Interviewer: The target is YtnP, a putative quorum-quenching lactonase from Bacteroidales. Its sequence, possibly one domain of the protein, is: MKTSVRLIHTGYFYADGGCMFGATPQSAWKRRYKADAQNRCRLAMHVGLVTTRCGRVILIDNGIGNKHTDQLKASFYRFHELTDLDKALRQYGIRPDDVTDVVLTHLHFDHCGGTTRYGEDGQIIPAYPNATCWVSEAQWHEAFHPNALERDSFFPENMEAIRESGKLHLIKDETFLTPEVRLRLFGGHTCGQIVIDVETDSHTVIFAGDVIPTSAHLSPTWISAYDVRPLETYYAKVHLLDKASSNGQIVVYCHDAYTPCSAVKKINDFYKALPCAMDTNNRVR

The starting design is a 90-residue minibinder: HLTAAERAIQRDFRSLARLRRRAKRVGEGEDADDLEAEYEHLLDEVLILQHKLKVFGGASDAFHEALREAARQIRAFGRHVKAALRRARQ

Predicted starting complex, target first:
């Protein structure tokens, strides 16, 4: 069995274009990412499904789940065209009980909402009962003691049942989940965001999370206003993009509705997305 | 009535437009794709300079150095276009 990476699209939402691009003027960023008449950017939620040679079945993030669907559809984000992640996994022959690991890039609600679900008695239970749930210690602490800027991004219903499950694994620094799957920590967007490197036979696939949320953010100085420490984001992006361009790595853009992943080429002092192959089963090639 | 900085930005826009039209003559391939990417990048940079000029008036030394650097990069782009056209003819 070979290590494989698949992307699962779990839905869309809108974010204000000024928020997505911060100090970058609209006249520049609108050329790189579509905006509607209200200056909103339509964003995706891409989830990673990694199957390893040793039989691990790893989910990287899991969308908004189903506990807050009606309120999020009605919110100014206008969540829509949502996919049932469990139904999508079943198309690959994967049941919730088959998932061995859930890796959360961070605990903002659009990345971890599917970590828990309602049980038969209306109680909130782990959605993937046999999975180890990987989260950074810094992000876990922040989610329960949030700063003023991120307070509304954390929903306790996505997290509390995992603490009690015995399946929570907190990391403090670089950690290998398997020899093929490396977890690295970056600040900037939020504290202790996990970036995931997956080695396949052909190349490394990088799940950059919200460090590089869309292909339009390949410009290192184009940083969202959601980032609580934008200078840290800048250095993280330069580091990740220099490595990706030098080593022929594939970067996954979790929020890009038009280009979910790409290779990266450095031209002079800037970065360009290069097409990467995905097959009809959403496998990154 | 345009200031010197405004005139420099307009020259940059005109140069980029001319160079992009010449770059299109390369046809298809990696050279053509790279030139289009370089054009788009430099256009972003000049648009950002134009925005900064409108907002801050261009008083700082850092702004004027950025303006000179953009002009240097556009001239380098011109050399890249010329080299790519030669390769396409071989």
């Amino acid at each position: 069995m070979k290590t494989s990476v698949r992307l699962i699209h779990t839905g869309y939402f809108y974010a204000d274009g000024g928020c997505m691009f911060g100090a970058t003027p609209q006249s520049a960023w609108k050329r790189r990412y579509k905006a509607d008449a209200q200056n909103r950017c339509r964003l995706a939620m891409h989830v990673g499904l990694v199957t390893t040679r040793c039989g691990r079945v790893i989910l990287i993030d899991n969308g908004i789940g189903n506990k807050h669907t009606d309120q999020l559809k009605a919110s100014f984000y206008r969540f829509h065209e949502l996919t049932d992640l469990d139904k999508a996994l079943r198309q690959y022959g994967i049941r919730p009980d088959d998932v061995t690991d859930v890796v959360l890039t961070h605990l903002h609600f659009d990345h971890c909402g599917g970590t828990t679900r309602y049980g038969e008695d209306g109680q909130i239970i782990p959605a993937y009962p046999n999975a180890t749930c990987w989260v950074s210690e810094a992000q876990w602490h922040e989610a329960f003691h949030p700063n003023a800027l991120e307070r509304d991004s954390f929903f306790p219903e996505n997290m509390e049942a995992i603490r009690e499950s015995g399946k929570l694994h907190l990391i403090k620094d670089e950690t290998f989940l398997t020899p093929e799957v490396r977890l690295r920590l970056f600040g900037g967007h939020t504290c202790g965001q996990i970036v995931i490197d997956v080695e396949t036979d052909s190349h490394t696939v990088i799940f950059a999370g919200d460090v590089i949320p869309t292909s339009a953010h390949l410009s290192p100085t184009w940083i969202s206003a959601y980032d609580v420490r934008p200078l840290e984001t800048y250095y993280a992006k330069v580091h990740l993009l220099d490595k990706a361009s030098s080593n022929g790595q594939i970067v996954v853009y979790c929020h890009d509705a038009y280009t979910p992943c790409s290779a990266v080429k450095k031209i002079n002092d800037f970065y360009k997305a290069l097409p990467c192959a995905m097959d009809t089963n959403n496998r990154v090639r | 009535h345009l200031t010197a900085a405004e005139r420099a930005i307009q020259r940059d826009f005109r140069s980029l437009a001319r160079l992009r039209r010449r770059a299109k003559r390369v046809g298809e391939g990696e050279d053509a794709d790279d030139l289009e990417a370089e054009y788009e990048h430099l256009l972003d940079e000049v648009l950002i300079l134009q925005h900064k000029l409108k907002v801050f008036g261009g008083a700082s030394d850092a702004f004027h150095e950025a303006l000179r650097e953009a002009a240097r990069q556009i001239r380098a782009f011109g050399r890249h276009v010329k080299a790519a056209l030669r390769r396409a003819r071989q």

Where does it sit?

Designer: The target's site combines helical residues Ser27, Ala28, Arg31 and Arg32, strand residues Lys265, Ile267, Phe270 and Lys272, and loop residues Pro25, Trp222 and Asn268. The binder lays its second helix across them. All structures and binding effects discussed here are predicted, not measured. Each candidate is built on and compared with the template, the best design so far.

Interviewer: What happens with Ala37Ile + Ile48Val?

Designer: A large predicted loss. In the template, Ala37 rests against the target's Phe270 and Lys272, and Ile48 against its Pro25 and Ala28. The candidate cannot be placed reliably, so crowding at 37 and weaker packing at 48 are only possibilities.

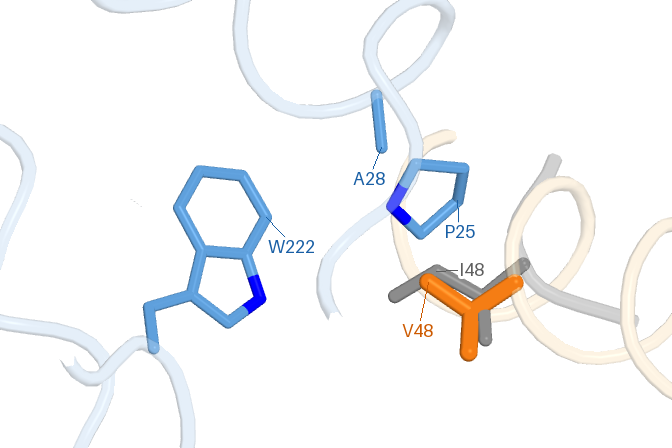
Ile48Val, with the old side chain in gray, the new in orange, and target Pro25, Ala28 and Trp222 in blue. The close-ups each come from a single predicted structure, whose polar contacts are dashed; the discussion ignores those that don't recur across predictions.

Interviewer: And Asp44Ile + Ile48Met?

Designer: It ranks far lower. Asp44 forms salt bridges with target Arg31 and Arg32 and lies against Trp222. Isoleucine offers packing there but no charge, while Met48 keeps the old neighbors of Ile48. The lost bridges are the likelier cause, though the edits are not separated.

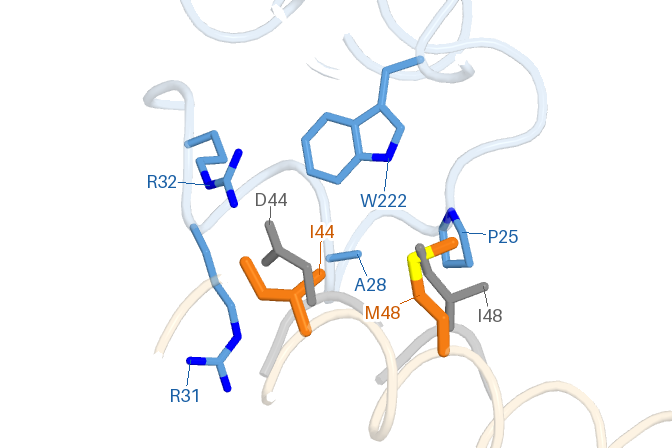
Asp44Ile + Ile48Met among target Pro25, Ala28, Arg31, Arg32 and Trp222.

Interviewer: How does Asp33Glu + Glu40Gln fare?

Designer: Predicted affinity decreases. Asp33 has a backbone hydrogen bond with target Lys272, which Glu33 only grazes. Glu40 has backbone hydrogen bonds with target Arg31 and Arg32 and a salt bridge to Arg31, whereas neutral glutamine merely hydrogen-bonds to Arg31. Either weakening could contribute.

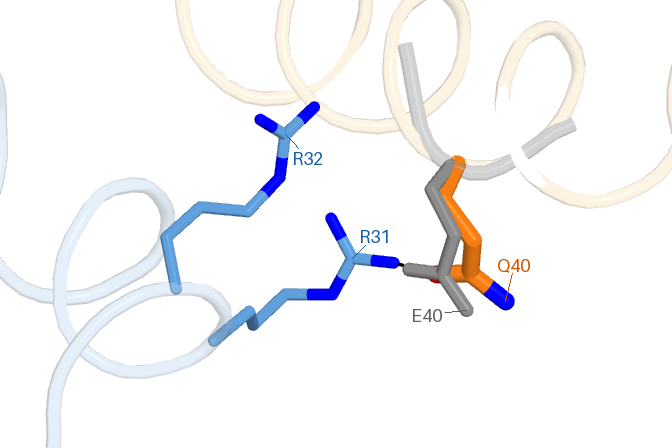
Glu40Gln beside target Arg31 and Arg32.

Interviewer: What about His41Phe + Leu47Glu?

Designer: That is a much poorer predicted binder. His41 leans on target Phe270, and phenylalanine also reaches Arg32, Tyr271 and Lys272. Position 47 goes from faint contact to a salt bridge with target Arg31. However, the binder's Glu40 loses its own bridge, and its Ala37 and Glu38 leave target Phe270, so the new contacts may displace better ones.

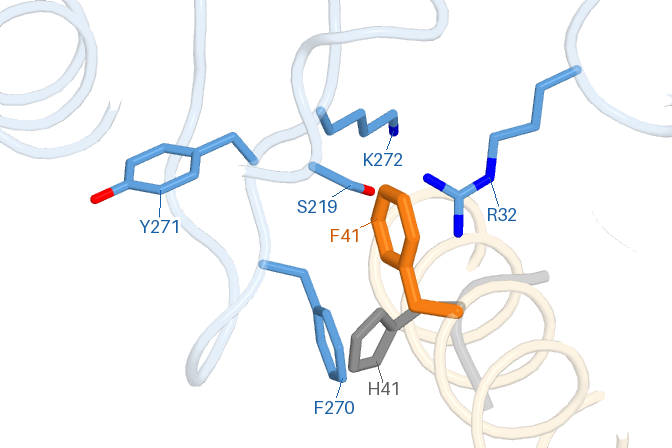
His41Phe with target Arg32, Phe270, Tyr271 and Lys272.

Interviewer: Asp34Ala + Leu43Phe?

Designer: The pair is computed to be strongly unfavorable. Asp34 bridges the target's Lys265 and Lys272 and touches its Ile267, while Leu43 lies along target Arg31. No dependable binding arrangement emerges. Alanine cannot pair with lysines, but the bulkier ring at 43 may share the blame.

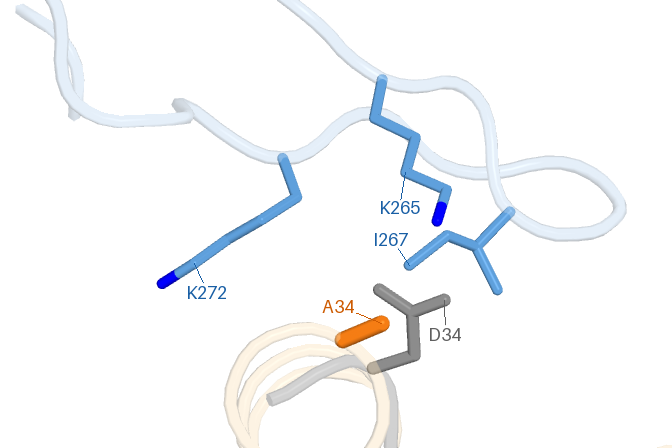
Asp34Ala near target Lys265, Ile267 and Lys272.

Interviewer: What does His41Val + Leu47Met do?

Designer: Predicted affinity decreases sharply. The template's His41 meets target Phe270, and its Leu47 brushes target Ser27, Ala28 and Arg31. The new contacts are too uncertain to describe. Short, branched valine might reach Phe270 poorly or weaken the helix.

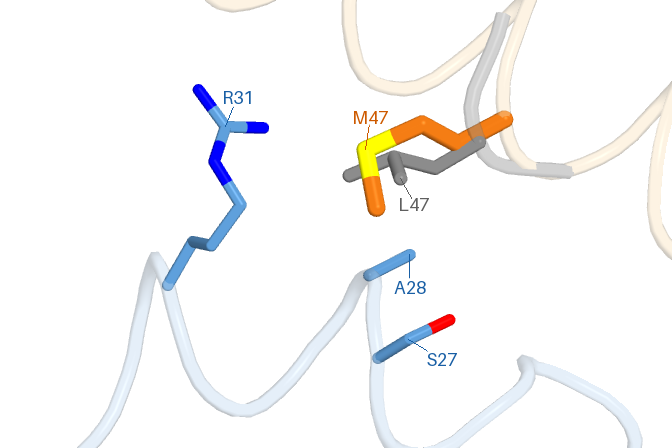
Leu47Met alongside target Ser27, Ala28 and Arg31.

Interviewer: And Asp34Glu + Glu40Asp?

Designer: It ranks far lower, with no trustworthy placement. Both edits keep the negative charge, but the side chain facing the target's lysines grows and the one facing its Arg31 shrinks. Salt bridges depend on distance, which suggests that reach matters at one or both positions.

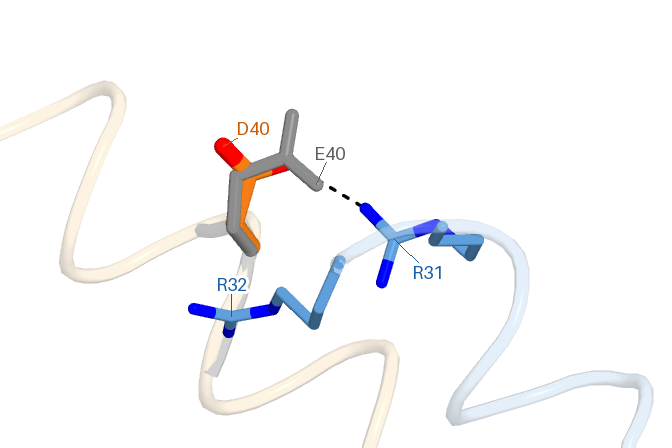
Glu40Asp next to target Arg31 and Arg32.

Interviewer: How about Leu43Glu + Leu47Ile?

Designer: A predicted loss. Glu43 keeps leucine's contact with target Arg31 and adds a salt bridge, and Ile47 sits more snugly against target Ser27, Ala28 and Arg31. Yet the binder's Glu40 loses its bridge, as it does in the Glu47 candidate. The acids may be competing for the same arginine.

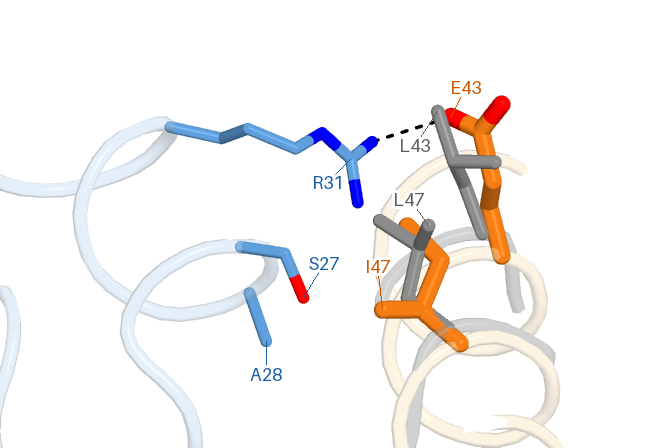
Leu43Glu + Leu47Ile with target Ser27, Ala28 and Arg31.

Interviewer: Asp33Glu + His80Tyr?

Designer: This is a poorer predicted binder. Here Glu33 retains the backbone hydrogen bond with target Lys272. His80, on the binder's third helix, skims target Asn268, while tyrosine finds no lasting partner. Such small differences don't clearly explain the result.

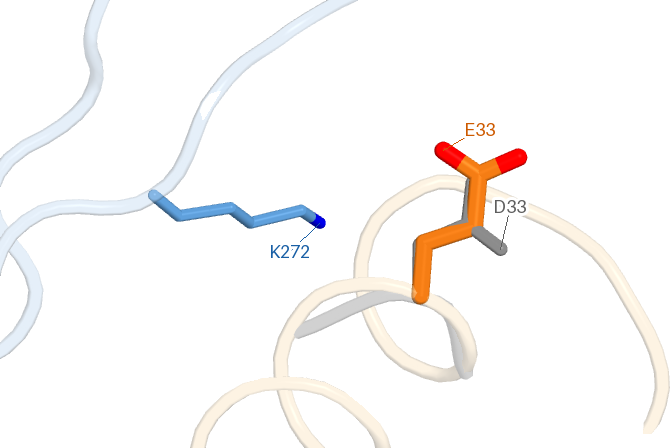
Asp33Glu beside target Lys272.

Interviewer: What comes of Asp33Leu + Glu40Ile?

Designer: A large predicted loss. Hydrophobic side chains replace acids that face the target's Lys272, Arg31 and Arg32, and the binder's position becomes uncertain. Isoleucine cannot form the bridge to Arg31, and both replacements probably suit these charged surroundings poorly.

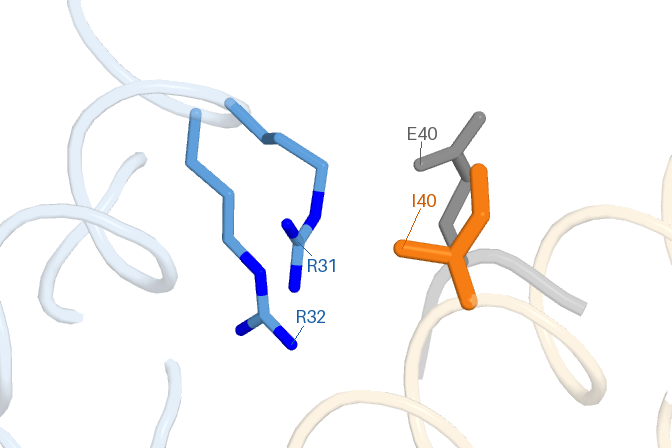
Glu40Ile near target Arg31 and Arg32.

Interviewer: And Asp34Glu + Glu40Lys?

Designer: It is computed to be highly unfavorable, and no reliable complex appears. Lysine puts a positive charge where Glu40 pairs with target Arg31, so repulsion is plausible. Lengthening Asp34 may also disturb its bridges to the target's lysines, since both candidates carrying Glu34 fare badly.

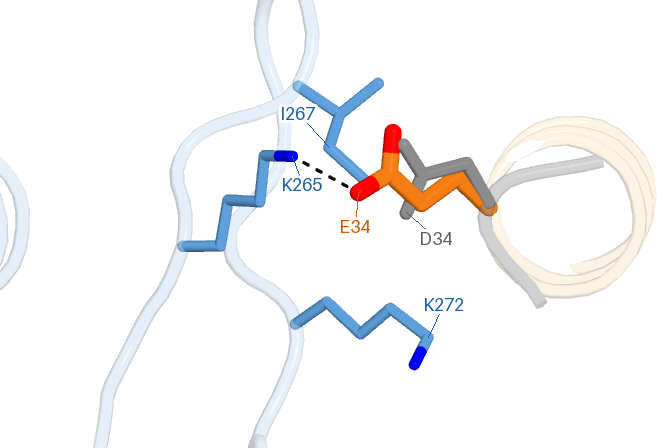
Asp34Glu with target Lys265, Ile267 and Lys272.

Interviewer: Where does Glu30Arg + Glu40Tyr land?

Designer: It ranks far below the template. Glu30 normally pairs with target Lys265, and Glu40 with target Arg31. The new geometry is unresolved, but neither replacement can supply those bridges, and arginine could repel the lysine.

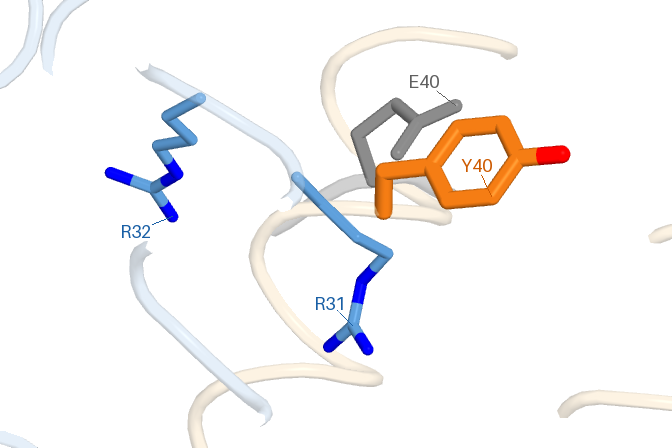
Glu40Tyr alongside target Arg31 and Arg32.

Interviewer: What about Asp33Ser + His80Lys?

Designer: A predicted gain, and this candidate becomes the template. Serine hydrogen-bonds to target Lys272 in place of aspartate's backbone bond, so position 33 apparently can do without a charge. Lys80 turns histidine's glancing contact with target Asn268 into a hydrogen bond, perhaps through its longer, flexible reach. Either edit or both could be responsible.

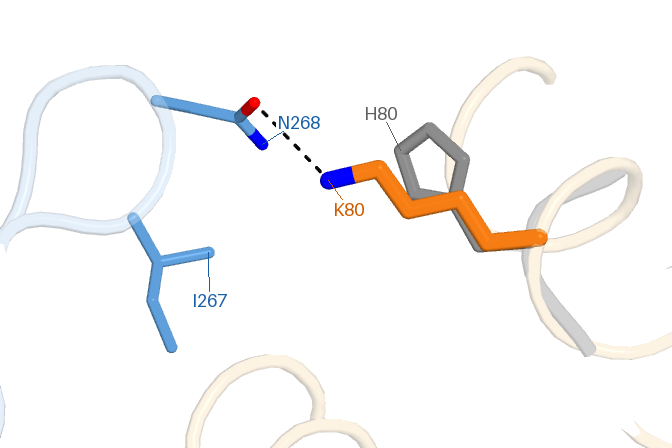
His80Lys near target Ile267 and Asn268.

Interviewer: How does Ala37Glu + Lys54Glu compare?

Designer: Predicted affinity is essentially unchanged, so the template stays. Glu37 keeps alanine's packing against target Phe270 and Lys272 and adds a salt bridge to Arg32. Position 54 has no persistent target contact in either form. The cost of taking a charge out of water may cancel the new bridge, or the other edit may offset it.

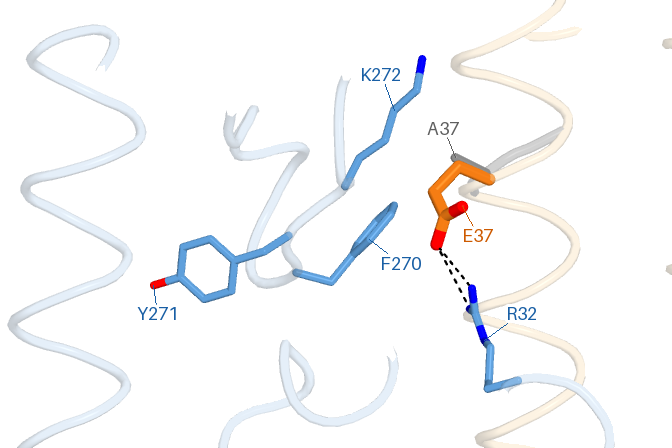
Ala37Glu among target Arg32, Phe270, Tyr271 and Lys272.

Interviewer: And Ala37Glu + Ala59Gly?

Designer: That one ranks lower. Glu37 makes the same contacts, and position 59, in a binder loop, engages the target neither before nor after. The difference from the previous candidate therefore seems to lie in the accompanying edits. Glycine might loosen the loop, but the contacts don't show why.

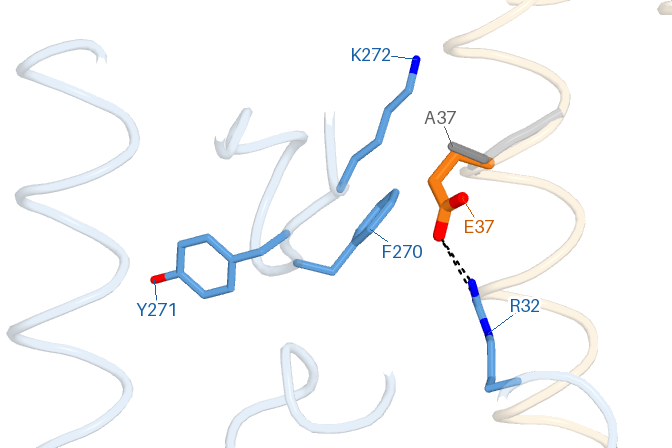
Ala37Glu with target Arg32, Phe270, Tyr271 and Lys272.

Interviewer: Glu30Lys + Ala37Lys?

Designer: A far poorer predicted binder, without a convincing placement. One lysine removes the acid paired with target Lys265. The other puts a long, positive side chain where alanine fits against target Phe270 and Lys272. Repulsion from this basic surface is a reasonable inference.

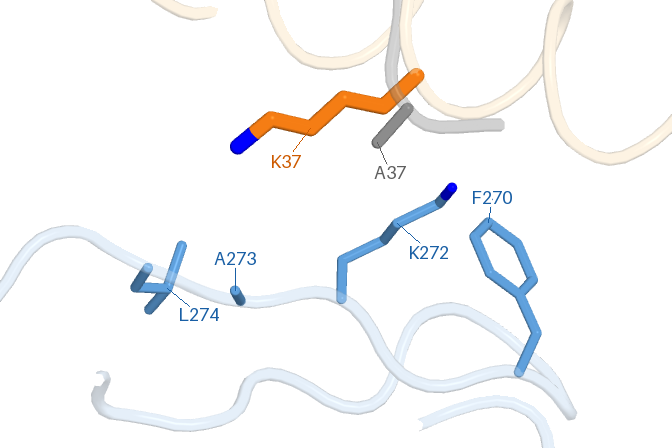
Ala37Lys beside target Phe270, Lys272, Ala273 and Leu274.

Interviewer: What happens with Asp31Glu + Phe56Gly?

Designer: Predicted affinity increases, and both edits join the template. Neither position 31, on the binder's second helix, nor position 56, in a loop, holds a target contact before or after, so direct contacts don't explain it. Glutamate generally suits helices better than aspartate, and glycine can ease a turn, but those are conjectures here.

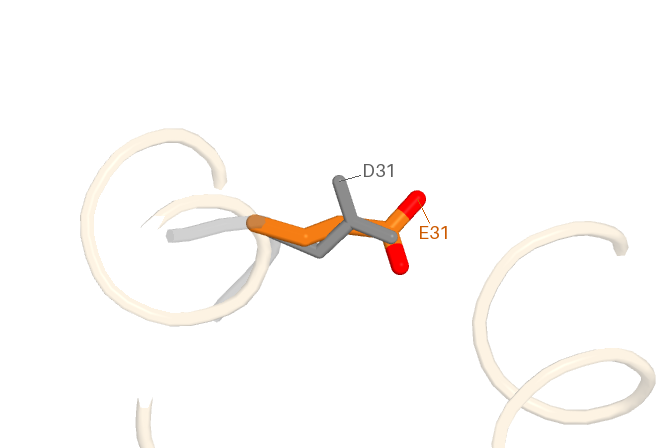
Asp31Glu, with no target residue close enough to be drawn.

Interviewer: Which design is best overall?

Designer: The one carrying Asp31Glu + Asp33Ser + Phe56Gly + His80Lys, which ranks far higher than the start and has a confidently predicted interface: HLTAAERAIQRDFRSLARLRRRAKRVGEGEEASDLEAEYEHLLDEVLILQHKLKVGGGASDAFHEALREAARQIRAFGRKVKAALRRARQ

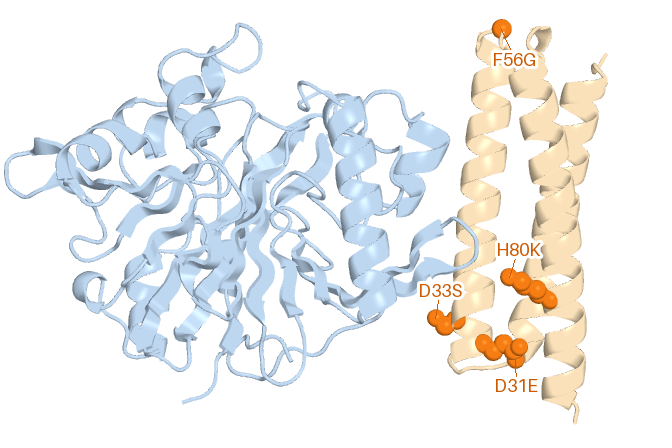
The final complex, with the target in pale blue, the binder in pale orange, and side chains that differ from the start as orange spheres.

Interviewer: What does this target want from a binder?

Designer: The predictions favor a helix with well-placed acids: Glu30 for target Lys265, Asp34 for target Lys265 and Lys272, Glu40 for target Arg31, and Asp44 for target Arg31 and Arg32.

Around those, they favor keeping the existing packing. In the final model, the binder's small Ala37 meets target Lys272, and its Glu38 and His41 meet target Phe270. Its aliphatic Leu43, Leu47 and Ile48, together with His51, cover the target's Pro25, Ser27, Ala28, Arg31 and Trp222. The predicted gains come from paired edits at or beyond the interface's edge: small, polar Ser33 with Lys80, and Glu31 with Gly56.

The predictions argue against neutralizing, reversing or resizing the bridging acids, placing positive charges opposite the target's lysines, or crowding more acids around its Arg31, although each warning rests on paired edits. Extra contacts are not enough for a predicted gain, especially when existing ones are lost along the way.